# Substitutions in a nanobody designed against a cyanobacterial DDE transposase family protein

Target, a DDE transposase family protein from Cyanobacteriota (possibly a single domain): MSRVSINRGWWAIMSGSERWYVVKRPNAQCQILTEDELEKIQTTSPSETVEHWGPFTSEGEAIARRVGLIRSGKCQPS

Starting nanobody (VHH): QVQLQESGGGLVQPGGSLRLSCAASGFKILFFPMSWVRQAPGEGREWVSSIQALTDDTYYADSVKGRFTIARDNVKNTLYLLMDSLKSDDTAVYYCARYSKSSGEFDSWGQGTQVTVSS

In silico complex, binder last:
Amino acid sequence: MSRVSINRGWWAIMSGSERWYVVKRPNAQCQILTEDELEKIQTTSPSETVEHWGPFTSEGEAIARRVGLIRSGKCQPS
Amino acid sequence: QVQLQESGGGLVQPGGSLRLSCAASGFKILFFPMSWVRQAPGEGREWVSSIQALTDDTYYADSVKGRFTIARDNVKNTLYLLMDSLKSDDTAVYYCARYSKSSGEFDSWGQGTQVTVSS
Repeated sequence: MSRVSINRGWWAIMSGSERWYVVKRPNAQCQILTEDELEKIQTTSPSETVEHWGPFTSEGEAIARRVGLIRSGKCQPS
Repeated sequence: QVQLQESGGGLVQPGGSLRLSCAASGFKILFFPMSWVRQAPGEGREWVSSIQALTDDTYYADSVKGRFTIARDNVKNTLYLLMDSLKSDDTAVYYCARYSKSSGEFDSWGQGTQVTVSS
């Protein structure tokens, strides 16, 4: 595996602001996850379907969307 | 198995255009930052362009801004690099690579596709 020399354009990917998502899990319940947590699901369970809503700039916005998704029947309550 | 397969390279005259494709399997490209990296003969690898995981945020090296466009098709699970106004300096093998924020490294690479721009 070869490494790539880092330059200014490349590191912008690593410095992105925290992003939040509402993620429908296989049991149809929805979790609030960060972008990094969602990446980990794809790494550990690559065949899992990951229906999601976002990005949101705060956890609070994701919480509010999850409430609406439960009320509309898209997510099961916990 | 995570696999990346580039295609679409070829021989083109200066000022020409090409579209490179990178078909991904074993993972969904939406969930990882994806990059194009190139290597000219006798040179080190040079980052060209990236697209952020889960968003449409795109980034370009100064040498290609305004000429190249990175794009992602989540249905086909394919990454593209649209190259316009090609110059001889763009001659290189172009690689598709997956970045993992968890590891802080590019953790999967394709075999590359040759782009040759000659007068």

The target site comprised a hydrophobic patch (Val4, Trp10, Ile13, Met14), an acidic helix bearing Glu35 and Glu39, and a neighboring surface including Tyr21, Leu38, Val50 and His52. The binder engaged it through all three CDRs and several framework residues. Numbering is sequential along each chain and follows no antibody scheme. None of these binders was made or assayed; all structures and binding effects are predictions.

## 1. S50I and S100L

In the starting binder, Ser50 (CDR2) lay against target Ile13, and Ser100 (CDR3) hydrogen-bonded to target Glu39. The S50I/S100L candidate was predicted to bind better and was kept. Ile50 reached target Trp10, Leu100 rested against target Glu39, and binder Lys101 gained a salt bridge to target Asp36. Added nonpolar surface may have helped, although neither substitution was examined alone.

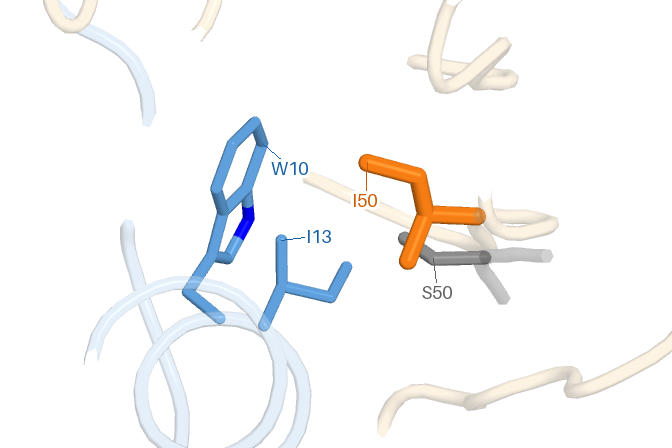
S50I beside target Trp10 and Ile13, with the old side chain gray, the new one orange and target residues blue. Here and below, any dashes link polar atoms that lie close in one sampled model; some don't hold up in repeat predictions, and the text doesn't count them.

## 2. L100N

L100N put a small amide in place of the binder leucine that lay against target Glu39. Relative to the best design so far, it was predicted to give a poorer binder, so Leu100 stayed. Asn100 only grazed target Glu39 and Thr43, and binder Phe106 lost contact with target Trp10. Leucine probably covered the aliphatic part of the glutamate better.

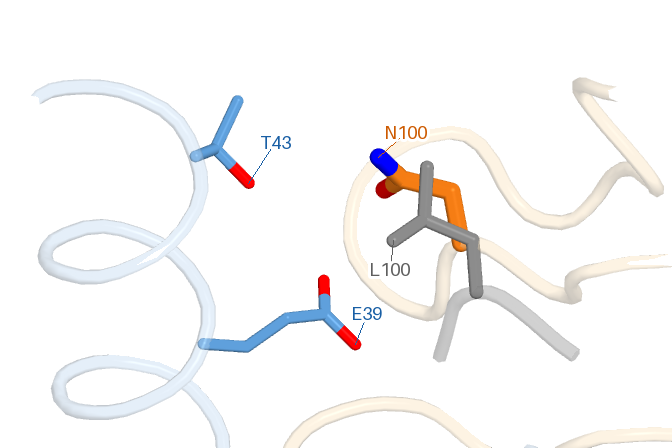
L100N with target Glu39 and Thr43.

## 3. F32I

F32I removed a CDR1 ring that touched target Glu39, Gln42 and Thr43. Binding was expected to be weaker than that of the best design so far, and Phe32 was retained. Ile32 reached only target Gln42, and binder Lys28 lost its hydrogen bond to the target Glu48 backbone. The shorter, branched side chain apparently spanned less of the helix.

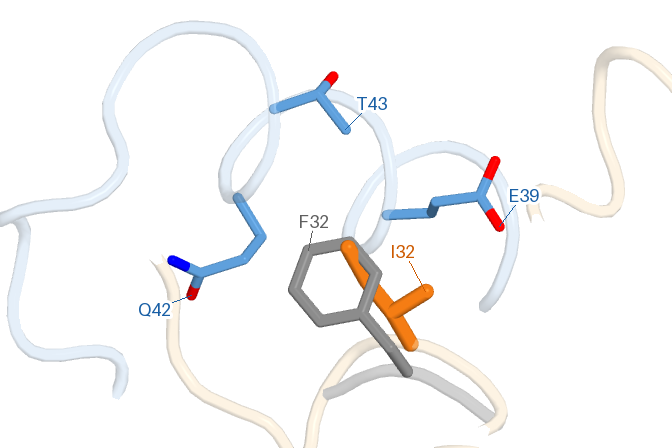
F32I with target Glu39, Gln42 and Thr43.

## 4. F31P

Binder Phe31 (CDR1) sat among target Leu38, Gln42, Val50 and His52. F31P was expected to leave affinity about the same and was not adopted. Pro31 still touched target Gln42 and Val50, while binder Lys28 traded its hydrogen bond for contact with target Ser47. A compact nonpolar ring seemed sufficient, perhaps because a stiffer loop offset the lost surface.

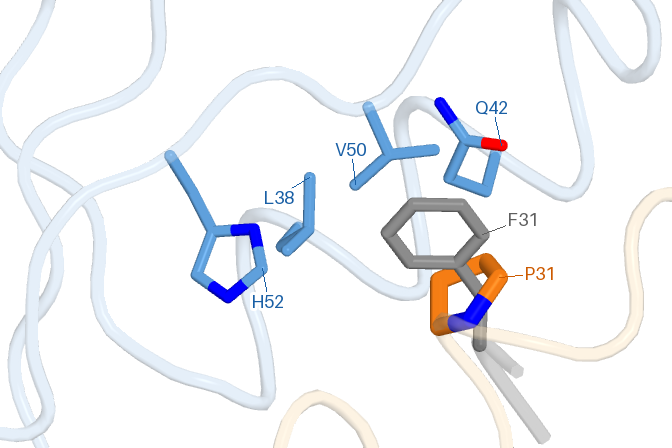
F31P with target Leu38, Gln42, Val50 and His52.

## 5. F31T and L54K

F31T replaced the same binder ring, while L54K placed a charge where Leu54 (CDR2) met target Tyr21, Glu35, Leu38 and His52. Predicted binding deteriorated sharply, and the pair was rejected. No reliable binding pose emerged, so new contacts could not be assigned. Placing polar groups at both positions may have disrupted their shared packing around target Leu38 and His52.

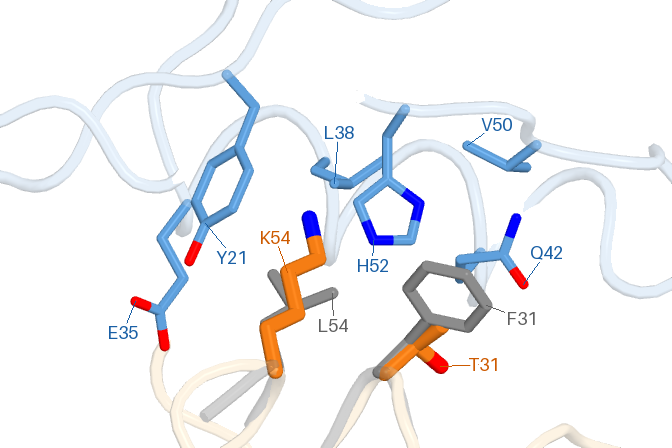
F31T and L54K laid onto the earlier design's pose, with target Tyr21, Glu35, Leu38, Gln42, Val50 and His52.

## 6. Y59H

Y59H shrank a CDR2 ring that leaned on target Ile13. Overall, computed binding was essentially unaffected, and Tyr59 remained. His59 preserved that contact, suggesting that either ring could serve. A new backbone hydrogen bond between binder Trp47 and target Ser5 brought no evident benefit.

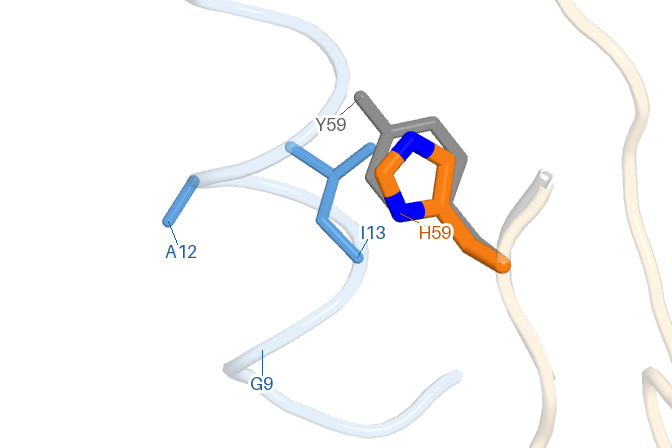
Y59H with target Gly9, Ala12 and Ile13.

## 7. T55V

Binder Thr55 (CDR2) touched target Pro55, and T55V exchanged its hydroxyl for a methyl group. This candidate was predicted to bind better and became the best design so far. Val55 touched the same proline, so the contacts alone did not explain the gain. A fully nonpolar side chain may have been easier to bury against that ring.

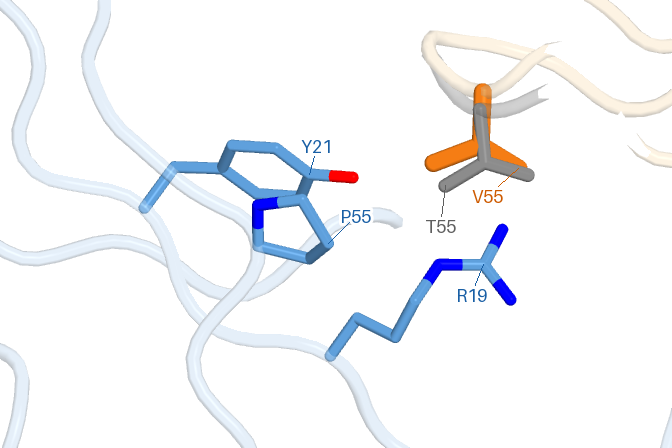
T55V with target Arg19, Tyr21 and Pro55.

## 8. S102T

S102T added a methyl group to binder Ser102 (CDR3), which hydrogen-bonded to target Glu39 through both backbone and side chain. Against the best design so far, it was predicted to yield a better binder and was carried forward. Thr102 preserved this bonding and also nestled against target Asp36, Glu39 and Lys40, although binder Leu100 drew away from target Glu39. The gain probably came from adding packing without sacrificing the hydroxyl.

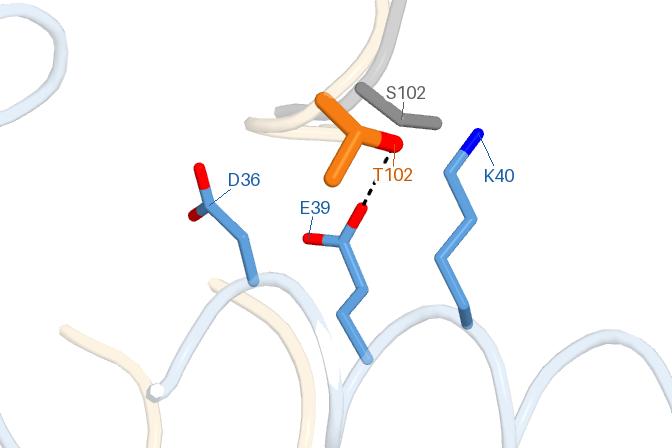
S102T with target Asp36, Glu39 and Lys40.

## 9. Y99T and T102W

In CDR3, Tyr99 contacted target Trp10, and Thr102 engaged target Asp36, Glu39 and Lys40. With Y99T and T102W, binding was expected to be weaker, and neither was kept. Thr99 still touched target Trp10; Trp102 met target Asp36 and Lys40 but no longer hydrogen-bonded to Glu39. That loss, or the smaller side chain at binder position 99, could have been responsible.

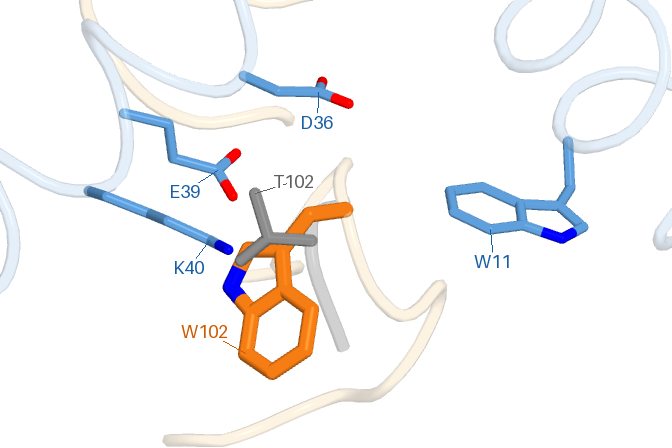
T102W with target Trp11, Asp36, Glu39 and Lys40.

## 10. F31N and K101P

F31N replaced the binder ring beside target Leu38 and Val50. K101P replaced a CDR3 lysine that contacted target Met14, paired with target Asp36 and hydrogen-bonded through its backbone to target Glu39. Together they were expected to lower affinity greatly and were discarded. The complex could not be modelled with confidence. Proline lacks both the charge and the backbone NH of lysine, a plausible cause, though Asn31 may also have contributed.

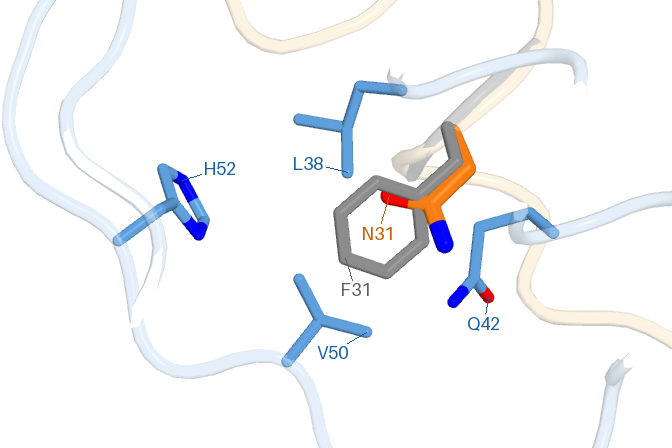
F31N laid onto the earlier design's pose, with target Leu38, Gln42, Val50 and His52.

## 11. K101N and T102H

K101N and T102H altered adjacent binder residues that both engaged target Asp36 and Glu39. Modelled binding deteriorated markedly, and the candidate was dropped. Hydrogen bonding to target Glu39 persisted, Asn101 bonded to target Glu35, and His102 touched target Lys40. Neither new residue contacted target Asp36, however, suggesting that neutral hydrogen bonds could not replace the salt bridge and the threonine's fit.

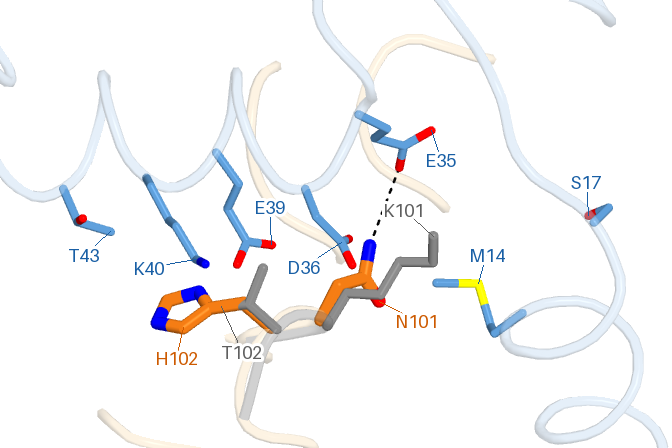
K101N and T102H with target Met14, Glu35, Asp36, Glu39 and Lys40.

## 12. L100H

L100H replaced a binder leucine that by now only brushed target Glu39 and Thr43. The net prediction was poorer binding, so Leu100 stayed. His100 hydrogen-bonded to target Thr43, but binder Phe32 lost contact with that residue and binder Thr102 lost its packing against target Glu39. As with asparagine, a polar side chain here seemed to unsettle other contacts.

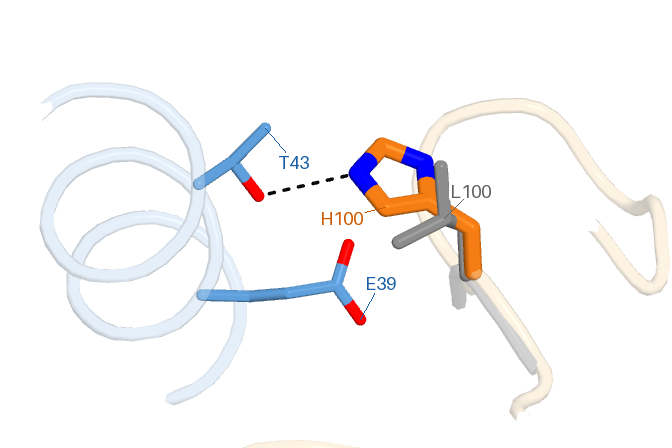
L100H with target Glu39 and Thr43.

## 13. K28S and V55E

Binder Lys28 (CDR1) hydrogen-bonded to the target Glu48 backbone, and binder Val55 lay against target Arg19 and Pro55. The K28S/V55E candidate was predicted to bind worse and was set aside. Ser28 merely skimmed target Gln42, whereas Glu55 kept the valine's contacts and hydrogen-bonded to target Tyr21. Losing the lysine's reach, or partly burying a carboxylate, may have outweighed the new bond.

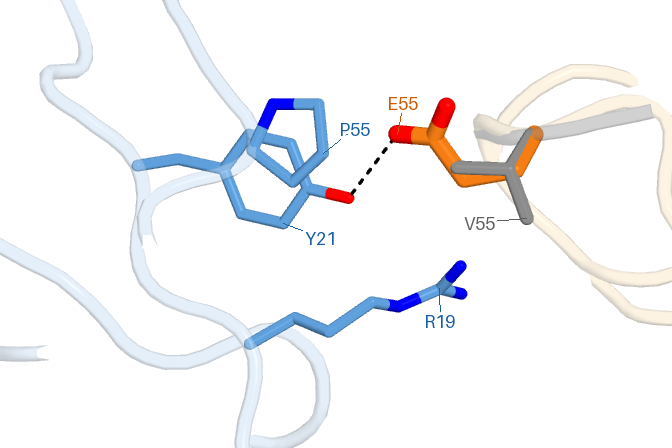
V55E with target Arg19, Tyr21 and Pro55.

## 14. F31Y and T102V

F31Y added a hydroxyl to the binder ring beside target Val50 and His52, while T102V removed the hydroxyl bonded to target Glu39. The pair was predicted to give a much poorer binder than the best design so far and was rejected. Tyr31 hydrogen-bonded to the target Val50 backbone but lost packing against Val50 and His52. Val102 retained only its backbone bond to target Glu39, and binder Lys28 released target Glu48. Either substitution could have driven the decline.

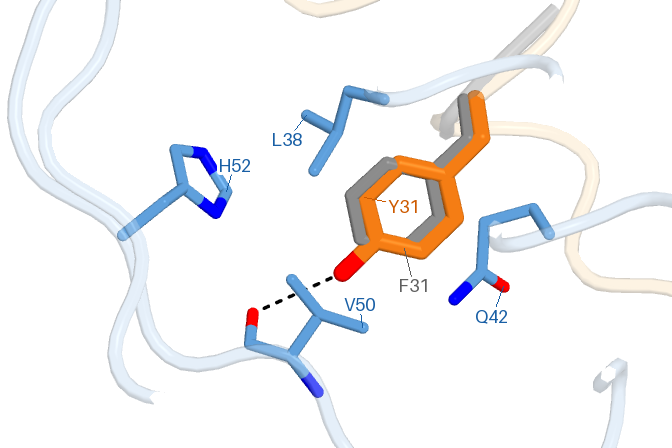
F31Y with target Leu38, Gln42, Val50 and His52.

## 15. A53N and L54F

In CDR2, Ala53 scarcely reached target Glu35, while Leu54 contacted target Tyr21, Leu38 and His52. For A53N with L54F, weaker binding was expected, and neither was retained. Phe54 kept the leucine's partners, and Asn53 hydrogen-bonded to target Arg19 and Glu35. However, binder Gln52 and Lys28 lost their bonds to target Arg19 and Glu48, respectively, suggesting that the added bulk displaced existing interactions.

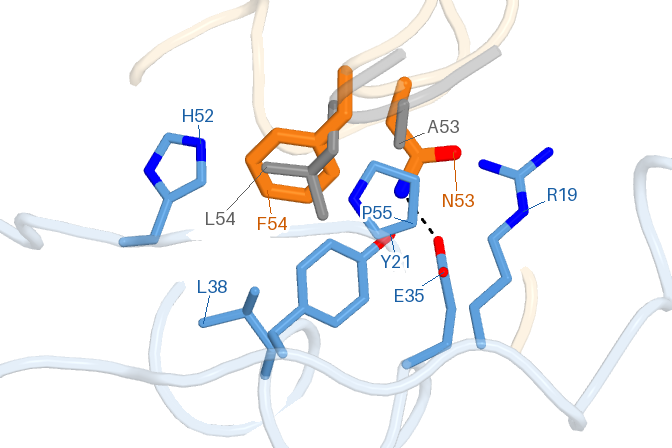
A53N and L54F with target Arg19, Tyr21, Glu35, Leu38, His52 and Pro55.

## 16. G26L and P33V

In CDR1, Gly26 lay at the fringe of target Pro46, and Pro33 rested on target Met14. G26L with P33V was expected to raise affinity, and both were kept. Leu26 and Val33 made only marginal contact with those same partners. Elsewhere, binder Arg45 gained contact with target Ser2 and Val4, as did binder Ala53 with target Glu35, while binder Gln52 lost target Met14 and Arg19. The contacts offered no clear explanation, though a shift in loop conformation was possible.

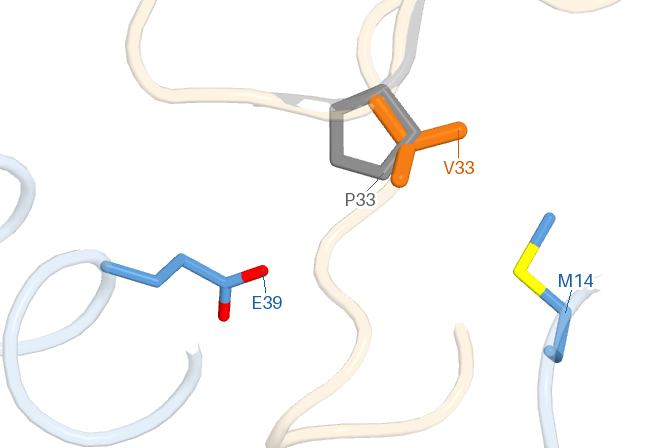
P33V with target Met14 and Glu39.

## Final design and target preferences

The best design overall carried G26L, P33V, S50I, T55V, S100L and S102T. It was predicted to bind far better than the start, with a confidently modelled interface.

Final sequence: QVQLQESGGGLVQPGGSLRLSCAASLFKILFFVMSWVRQAPGEGREWVSIIQALVDDTYYADSVKGRFTIARDNVKNTLYLLMDSLKSDDTAVYYCARYLKTSGEFDSWGQGTQVTVSS

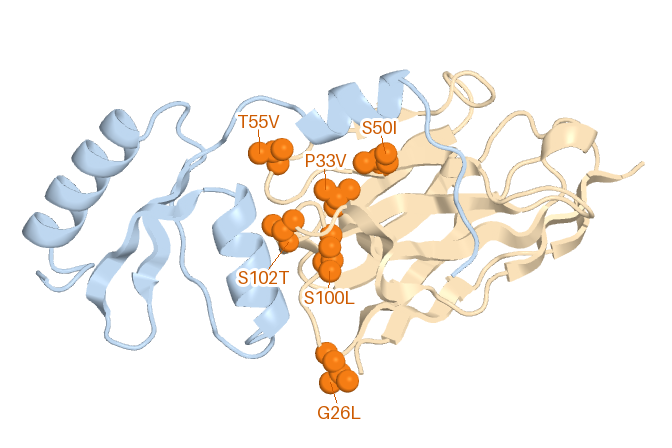
The final complex, with the target pale blue, the binder pale orange and side chains that differ from the start as orange spheres.

At the target's acidic helix, the predictions favored binder Lys101, salt-bridged to target Glu35 and Asp36, and binder Thr102, combining packing with hydrogen bonds to target Glu39. Alongside them, the binder fared best with aromatic Phe32 and nonpolar Leu100.

Elsewhere they favored mainly hydrophobic binder side chains: Phe31 and Leu54 around target Leu38 and His52, Val55 against target Pro55, and Ile50, Tyr99 and Phe106 around target Trp10. Framework Val37, Arg45 and Trp109 covered target Val4 but were never varied. Proline at binder position 31 and histidine at 59 were tolerated.

The predictions disfavored polar residues at binder position 100 and isoleucine at 32. On the evidence of paired substitutions only, they also disfavored polar groups at 31, charge or bulk at 54, bulky or hydroxyl-free residues at 102, and removal of Lys28 or Lys101. New hydrogen bonds generally did not improve predicted binding when they came at the expense of established contacts.